Tuning a nanobody against DNA-damage-inducible protein D

The target is bacterial DNA-damage-inducible protein D: MIRQNIQLADAAKEAGIVDAGDYATFQDYGYQGLYGGLKLKDVHRQKGLGKGQKLVDYIGSTELAANLFRTTQTEDKLRRDEVKWKKKAYQMHYEVGTTVRRTIEELGGVMPENLPAVESIKKIEEKEKLLDKK

The starting nanobody, numbered sequentially rather than by an antibody scheme: QVQLQESGGGLVQAGGSLRLSCAASGSIISGAATGWYRQAPGKQRELVAAIISASKTYYANSVKGRFTISRDNAANTVYLQMNSLKPEDTAVYYCNVLVVSDSSREFAYWGQGTQVTVSS

This is the structural model for those sequences.
Amino acid sequence: MIRQNIQLADAAKEAGIVDAGDYATFQDYGYQGLYGGLKLKDVHRQKGLGKGQKLVDYIGSTELAANLFRTTQTEDKLRRDEVKWKKKAYQMHYEVGTTVRRTIEELGGVMPENLPAVESIKKIEEKEKLLDKK
Amino acid sequence: QVQLQESGGGLVQAGGSLRLSCAASGSIISGAATGWYRQAPGKQRELVAAIISASKTYYANSVKGRFTISRDNAANTVYLQMNSLKPEDTAVYYCNVLVVSDSSREFAYWGQGTQVTVSS
């Protein structure tokens, strides 16, 4: 997931999202689309996450897959459509988010904001690394 | 207001080595996703290397085995060690950092870039 976020940041930069604040706004549009109007701050509060915690480290596989799909589809669409204006990039991220959300609803799934937080993915990955020998 | 400053670029002969540094003006490198991109004249920017987690790194196939990304959290600096340099490595190299702020916002920071020129 994190590598895909790095690639999304590059695609956003190509679309005119160069300032750190503009990127944060761009991401919040994606969260609002996927999470039914919630910005990252609201999702953190609803999941009980602390300062500086990364959402992707504290969500289950179903919610992670939805965020991965939002991220990869947004990157692909920004590059394919050659988006060069930040307001169009914001709207596109929102629309991709709502499309992923609609798919979850049509399949009878639980909306992402209603899924519980889980143990840190980093903690789980570190445990698995130790079990696999260094 | 975080700023990233790249350094260590320059002119080098093919087969040579360079070490790029990316120093952050704030304590943001620890735990952040960070990477190096490059852009050659007339080409799209490409991701060269990234630190994804404490145990995971990424390298583009074109640099695998020649480049090594690392970081020093105490110095708040990310490095790219570039060995066995080729003329095809000639580009402006940029670092970036993705961080989640205390206000639960996802920021992306980019450096200004440093030129690497590899002569044949």
């Amino acid at each position: 997931m994190i590598r895909q976020n790095i690639q999304l940041a590059d695609a956003a930069k190509e679309a005119g999202i160069v300032d750190a604040g503009d990127y944060a706004t761009f991401q919040d549009y994606g969260y609002q689309g996927l999470y039914g109007g919630l910005k990252l701050k609201d999702v953190h509060r609803q999941k009980g996450l602390g300062k500086g915690q990364k959402l992707v480290d504290y969500i289950g596989s179903t919610e992670l897959a939805a965020n991965l799909f939002r991220t990869t589809q947004t990157e692909d669409k920004l590059r394919r459509d050659e988006v060069k204006w930040k307001k169009k990039a914001y709207q596109m991220h929102y629309e991709v988010g709502t499309t992923v959300r609609r798919t979850i609803e049509e399949l009878g799934g639980v909306m992402p904001e209603n899924l519980p937080a889980v143990e840190s993915i980093k903690k789980i990955e570190e445990k698995e690394k130790l079990l696999d020998k260094k | 207001q975080v700023q990233l400053q790249e350094s260590g670029g320059g002119l080098v002969q093919a087969g040579g080595s360079l070490r790029l540094s990316c120093a952050a003006s704030g304590s943001i490198i620890s735990g952040a996703a960070t990477g190096w991109y490059r852009q050659a004249p007339g080409k799209q920017r490409e991701l060269v290397a990234a630190i994804i987690s404490a145990s995971k790194t990424y390298y583009a196939n074109s640099v695998k085995g020649r480049f090594t990304i690392s970081r020093d959290n105490a110095a708040n600096t990310v490095y790219l060690q570039m060995n066995s340099l080729k003329p095809e490595d000639t580009a402006v190299y940029y670092c970036n950092v993705l961080v989640v702020s205390d206000s639960s916002r996802e920021f992306a920071y980019w450096g200004q870039g440093t030129q690497v020129t590899v002569s044949s």

Every structure and outcome here is computed, and none has been checked by experiment.

1. What happens when the nanobody takes A to M at position 50 in CDR2, plus N to L at position 96 and V to E at position 100 in CDR3? A50 grazes target I6, N96 grazes target I6 and A9, and V100 rests against target G52 and K54. Result: Predicted affinity is higher, and this variant becomes the parent. M50 packs against target R3 and I6, L96 against I6 and A9, and E100 against L40 and K54. Fuller hydrophobic cover of the helix around target I6 is a plausible reason, although no single change can be credited.

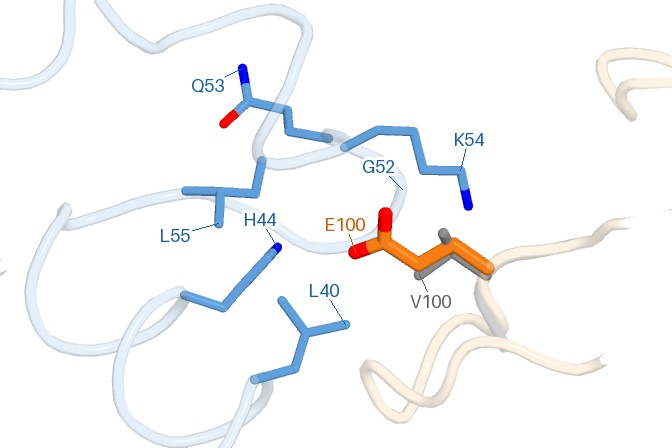
V to E at position 100 near target L40, G52 and K54, with the old side chain gray, the new one orange and target residues blue. Only one of the repeated predictions is pictured each time, with dashes for its possible hydrogen bonds; a bond that most other predictions lack is treated as absent in the text.

2. How does the new parent respond to E to Y at position 100, S to W at position 101 and E to V at position 106? E100 touches target L40 and K54, S101 has no steady partner, and E106 hydrogen-bonds to target Q27, Y31 and the A24 backbone. Result: The combination is predicted to be very harmful. The nanobody cannot be placed reliably, so there are no new contacts to interpret. Two added aromatic rings may crowd the loop.

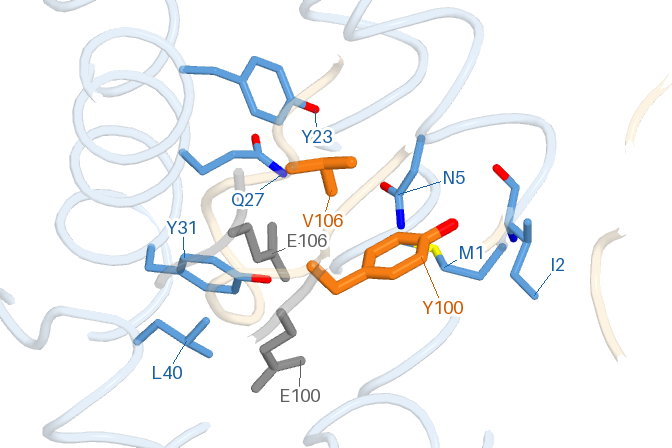
E to V at position 106 and E to Y at position 100, overlaid on the parent's pose near target Y23, Q27, Y31 and L40.

3. What about I to Y at position 52 with E to I at position 106? I52 only brushes target I2, while E106 lies against target L40 and hydrogen-bonds to Q27 and Y31. Result: The pair is predicted to be helpful, and both changes join the parent. Y52 packs against target I2. I106 gives up the side-chain hydrogen bonds, keeps the backbone bond to target A24, and settles against Y23, Q27 and L40. Nonpolar packing may more than repay the lost bonds, though Y52 could also account for the gain.

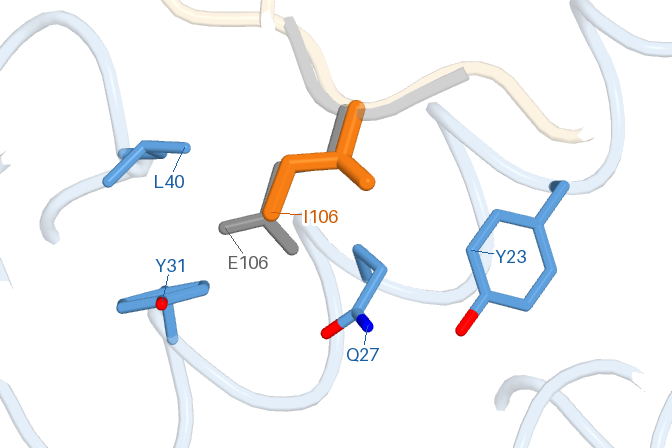
E to I at position 106 among target Y23, Q27, Y31 and L40.

4. What follows from Y to N at position 52, L to M at position 98 and R to T at position 105? Y52 touches target I2, L98 touches target N5, I6 and Y23, and R105 forms a salt bridge with target D28 and a hydrogen bond to T25. Result: Predicted affinity is much lower, so the parent stands. N52 and M98 keep the same partners, but T105 touches only target A24, and the nanobody shifts. Losing arginine's polar links is a likely contributor.

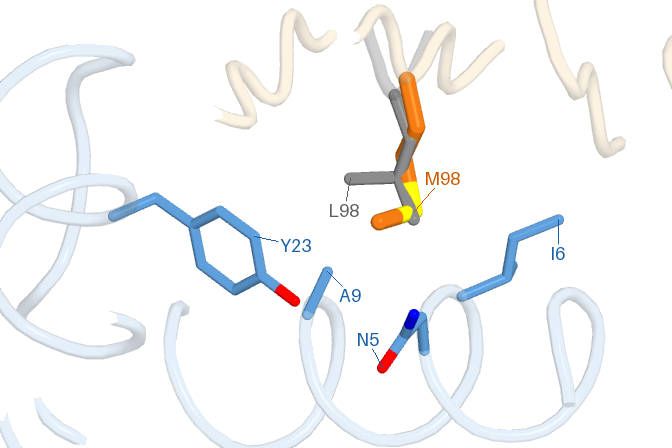
L to M at position 98 beside target N5, I6, A9 and Y23.

5. How do L to M at position 96 and I to K at position 106 fare? L96 sits against target I6 and A9, and I106 against target Y23, Q27 and L40. Result: Together they are predicted to be very harmful, and no dependable bound arrangement emerges. Lysine may put a positive charge where aromatic and aliphatic neighbours offer little compensation, but methionine's share is unknown.

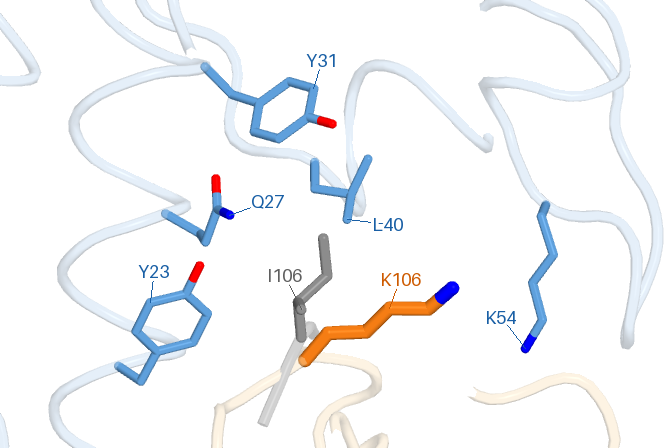
I to K at position 106, overlaid on the parent's pose near target Y23, Q27, Y31 and L40.

6. What is the effect of L to Y at position 98 with A to G at position 108? Both old residues touch target Y23, and L98 also meets target N5 and I6. Result: Predicted affinity is far lower. Y98 keeps those partners and adds a hydrogen bond to target N5, while G108 only skims target D19, A20 and Y23. Framework Y37 loses its hydrogen bond to target Q7. The larger ring may displace its neighbours, and glycine may loosen the loop.

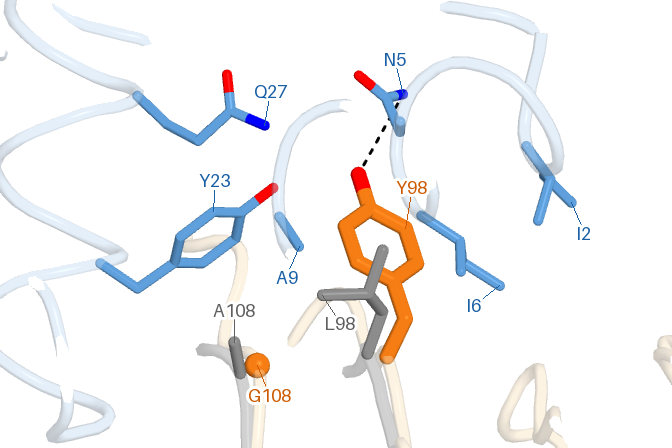
L to Y at position 98 and A to G at position 108, with target N5, I6, A9 and Y23.

7. Where do Y to F at position 52, L to T at position 98 and F to L at position 107 lead? Y52 meets target I2, L98 spans target N5, I6 and Y23, and F107 covers target A20, G21 and A24. Result: The set is predicted to be harmful. F52 adds contact with target R3, but T98 no longer reaches Y23, and L107 keeps only A20. The smaller side chains probably leave that target helix less well covered.

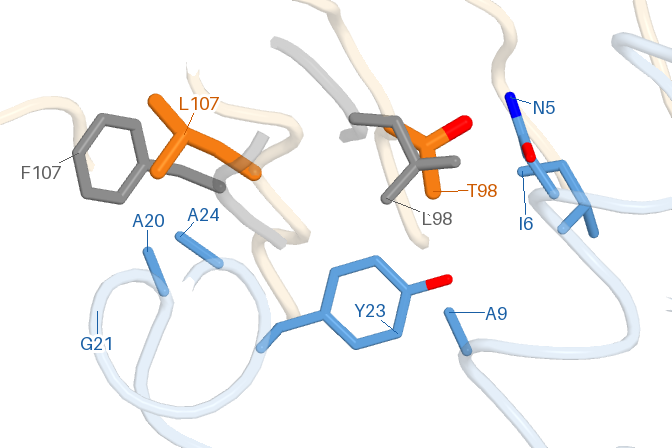
L to T at position 98 and F to L at position 107, with target N5, I6, A20, G21, Y23 and A24.

8. What comes of Y to Q at position 58 and I to R at position 106? Y58 leans on target R3, and I106 fills the space by target Y23, Q27 and L40. Result: This variant has much lower predicted affinity and no trustworthy placement on the target. As with lysine, a long, positively charged side chain may suit position 106 poorly, though removing the ring at 58 could matter too.

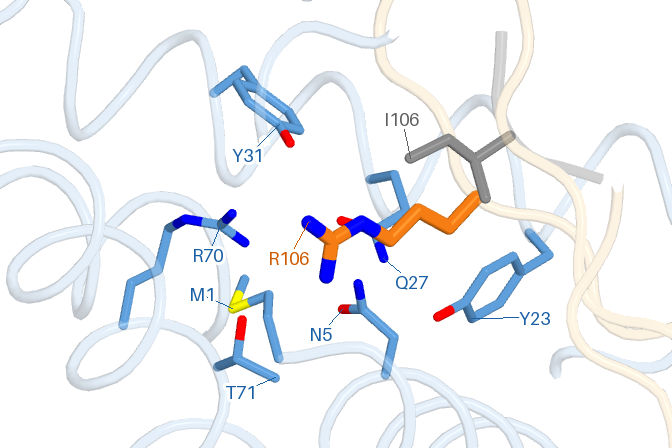
I to R at position 106, overlaid on the parent's pose near target Y23, Q27 and Y31.

9. How does the nanobody take L to Q at position 96, I to V at position 106 and A to V at position 108? L96 contacts target I6 and A9, I106 contacts target Y23, Q27 and L40, and A108 also meets Y23. Result: These changes are predicted to be very harmful. V108 gains target A9, but Q96 makes only glancing contact and V106 loses target L40. Thinner hydrophobic packing at two sites may outweigh the addition.

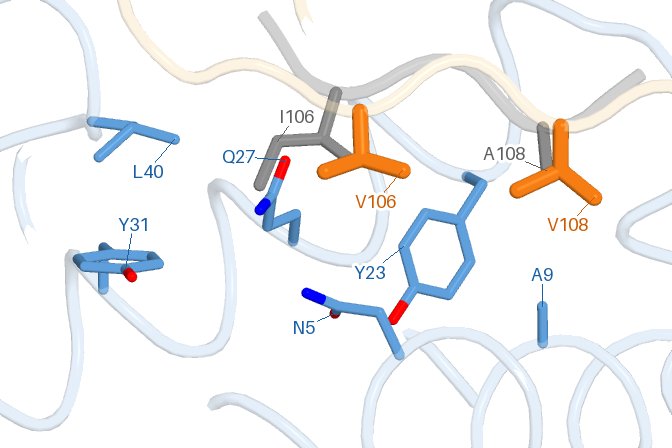
I to V at position 106 and A to V at position 108, with target A9, Y23, Q27 and L40.

10. What do E to Q at position 100 and F to Y at position 107 do? E100 lies against target K54, and F107 across target A20, G21 and A24. Result: Predicted affinity is lower. Both new residues keep the same partners, although nanobody D102 loses its packing against target K51. The contacts explain little here. Removing a negative charge near target lysines, or adding a hydroxyl over a nonpolar patch, might be responsible.

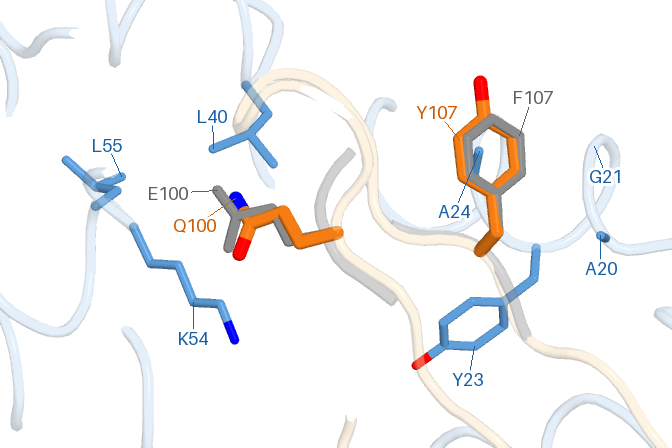
F to Y at position 107 and E to Q at position 100, with target A20, G21, A24 and K54.

11. What if the changes are L to R at position 98, S to R at position 104 and F to L at position 107? L98 touches target N5, I6 and Y23, S104 touches target L40, K41 and H44, and F107 touches target A20, G21 and A24. Result: The trio is predicted to be very harmful, leaving the binding geometry uncertain. One arginine may be buried in a largely nonpolar site, and the other may be repelled by target K41.

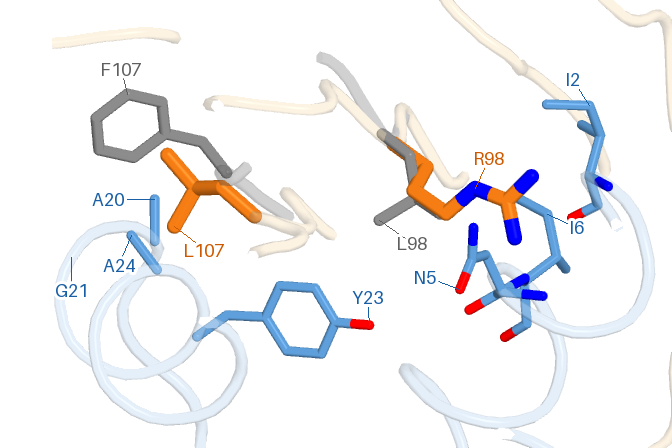
L to R at position 98 and F to L at position 107, overlaid on the parent's pose near target N5, I6, A20 and Y23.

12. How do M to D at position 50 and S to K at position 103 compare with the parent? M50 contacts target I2, R3 and I6, while S103 just reaches target K41. Result: The pair is predicted to be harmless but brings no clear gain, so it is not kept. D50 retains only target I6, and K103 still scarcely meets K41. This suggests that methionine's extra reach is dispensable and that position 103 is peripheral.

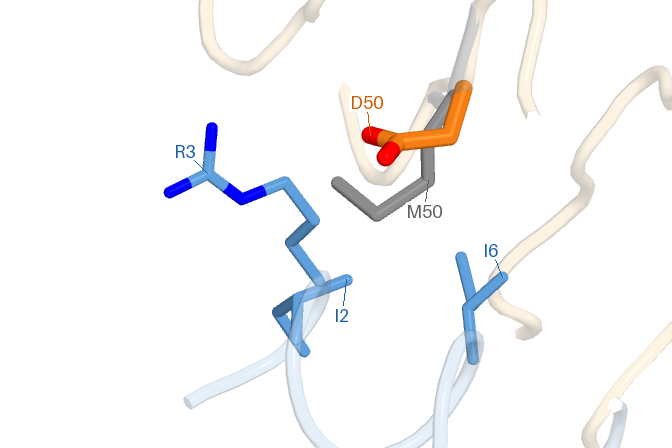
M to D at position 50 beside target I2, R3 and I6.

13. What happens with G to D at position 35, in CDR1, and D to G at position 102? G35 lightly touches target I6, and D102 forms a salt bridge with target K51. Result: Predicted affinity is much lower. D35 presses against target I6, G102 has no lasting contact, and nanobody L96 and L98 lose target A9 and Y23, respectively. Either a charge beside isoleucine or the missing salt bridge could explain the drop.

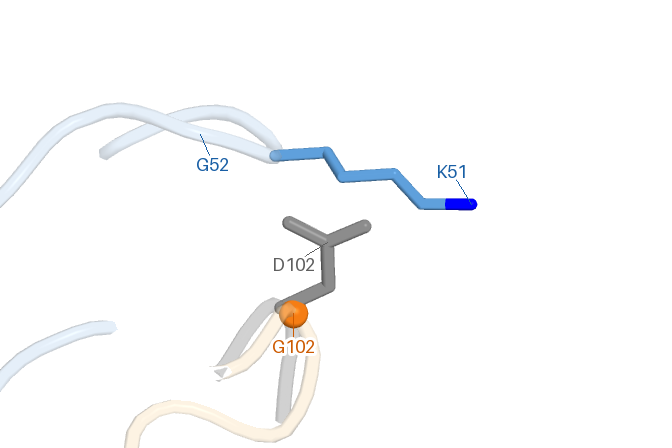
D to G at position 102 beside target K51 and G52.

14. Which way do Y to R at position 58 and I to V at position 106 move the design? Y58 rests on target R3, and I106 on target Y23, Q27 and L40. Result: They are predicted to be very harmful together. R58 brings its positive charge close to target R3. V106 keeps the backbone bond to target A24 but packs only against Y23. Charge repulsion and reduced packing are both plausible causes.

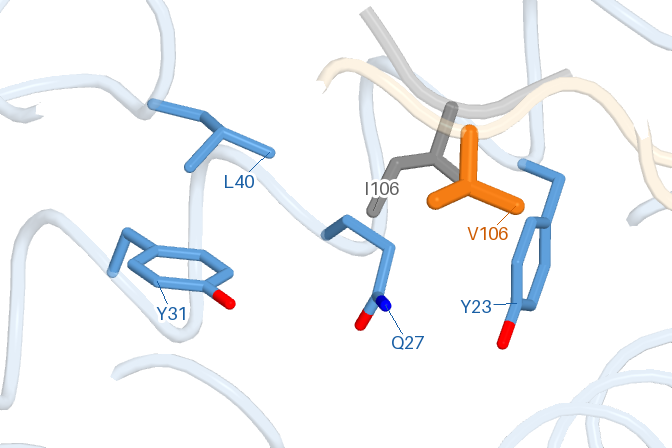
I to V at position 106 among target Y23, Q27, Y31 and L40.

15. What about E to L at position 100, R to N at position 105 and F to W at position 107? E100 touches target K54, R105 bonds to target T25 and D28, and F107 covers target A20, G21 and A24. Result: Predicted affinity is far lower, and the nanobody finds no well-defined position. Asparagine cannot replace the salt bridge to target D28, and tryptophan may be too bulky, but neither explanation is isolated.

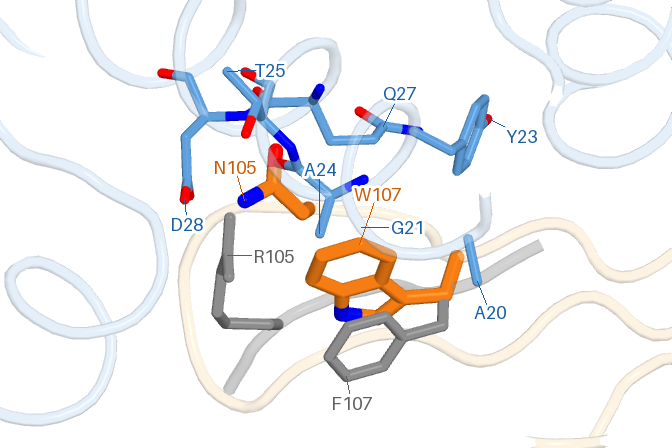
R to N at position 105 and F to W at position 107, overlaid on the parent's pose near target A20, A24, T25 and D28.

16. What does I to A at position 106 do alongside A to F at position 108? Both old residues contact target Y23, and I106 also reaches target Q27 and L40. Result: The exchange is predicted to be very harmful, with no reliable complex to inspect. Alanine probably leaves a gap at 106, while phenylalanine may not fit where a methyl group sits in the parent.

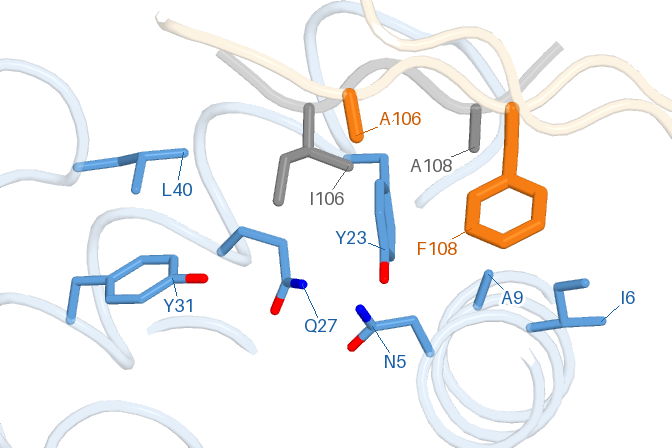
A to F at position 108 and I to A at position 106, overlaid on the parent's pose near target A9, Y23, Q27 and L40.

17. How do L to G at position 96, S to F at position 103 and I to P at position 106 play out? L96 meets target I6 and A9, S103 grazes target K41, and I106 adds a backbone hydrogen bond with target A24 to its packing. Result: Predicted affinity is much lower, and the placement is too uncertain to read. Glycine removes a packing side chain, and proline, which constrains the backbone and lacks an amide hydrogen, may disturb the pairing with target A24.

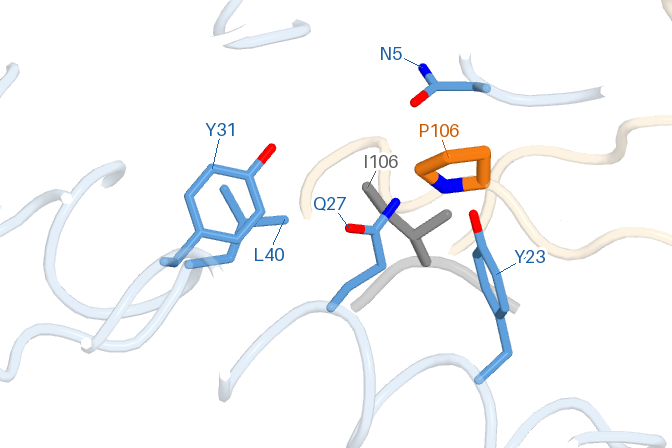
I to P at position 106, overlaid on the parent's pose near target Y23, Q27, Y31 and L40.

18. What follows from L to F at position 96, D to V at position 102 and I to L at position 106? L96 touches target I6 and A9, D102 pairs with target K51, and I106 sits against target Y23, Q27 and L40. Result: The combination is predicted to be very harmful. F96 keeps only target I6, V102 loses the salt bridge, and L106 makes only faint contacts, without the backbone bond. Framework Y37 also loses its hold on target I6. Shape appears to matter as well as hydrophobicity, though the lost charge may contribute.

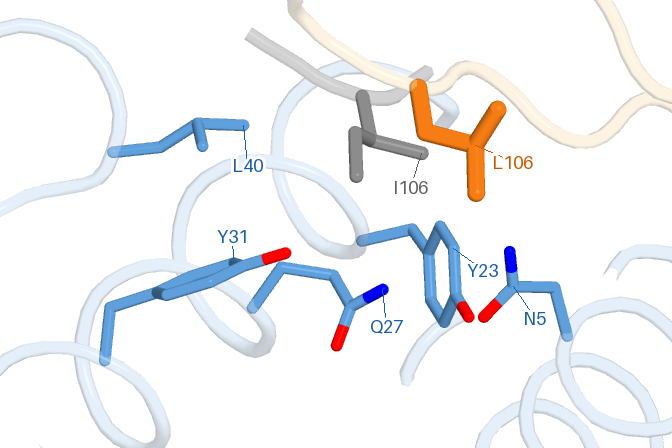
I to L at position 106 among target Y23, Q27, Y31 and L40.

The best design overall is variant 3: QVQLQESGGGLVQAGGSLRLSCAASGSIISGAATGWYRQAPGKQRELVAMIYSASKTYYANSVKGRFTISRDNAANTVYLQMNSLKPEDTAVYYCLVLVESDSSRIFAYWGQGTQVTVSS

It carries A to M at position 50, I to Y at position 52, N to L at position 96, V to E at position 100 and E to I at position 106. Its modelled interface is well defined, and its predicted affinity is much higher than that of the starting nanobody.

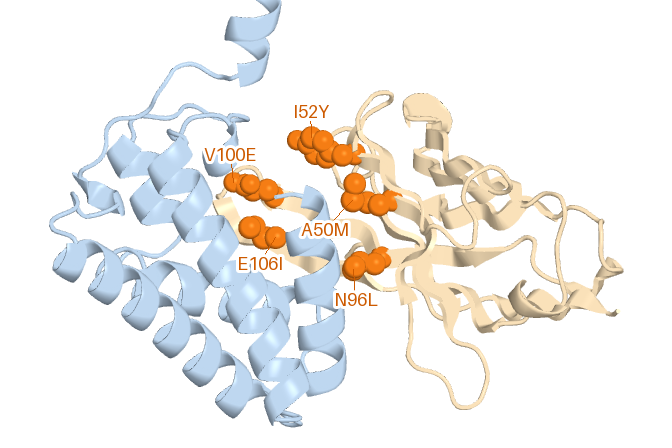
The whole final complex, with the target pale blue, the nanobody pale orange and side chains that differ from the start as orange spheres.

Against this target, the predictions favor closely fitted nonpolar side chains in CDR3. Nanobody L96 and L98 cover the helix around target I6, I106 sits against target Y23, Q27 and L40 while bonding to the A24 backbone, F107 lies over target A20, G21 and A24, and the small A108 meets target Y23. Around these, the predictions favor complementary charges: nanobody R105 with target D28, D102 with target K51 and possibly E100 near target K54. Framework Y37, R45, L47 and W110 also contact the target, but no variant changes them.

Nanobody positions 50 and 103 appear tolerant. The predictions disfavor variants that put positive charge at 58, 98, 104 or 106, remove the CDR3 salt bridges, or alter the size or shape of the fitted side chains at 96, 98 and 106 to 108. Because every variant combines changes, each of these single-position preferences remains an inference.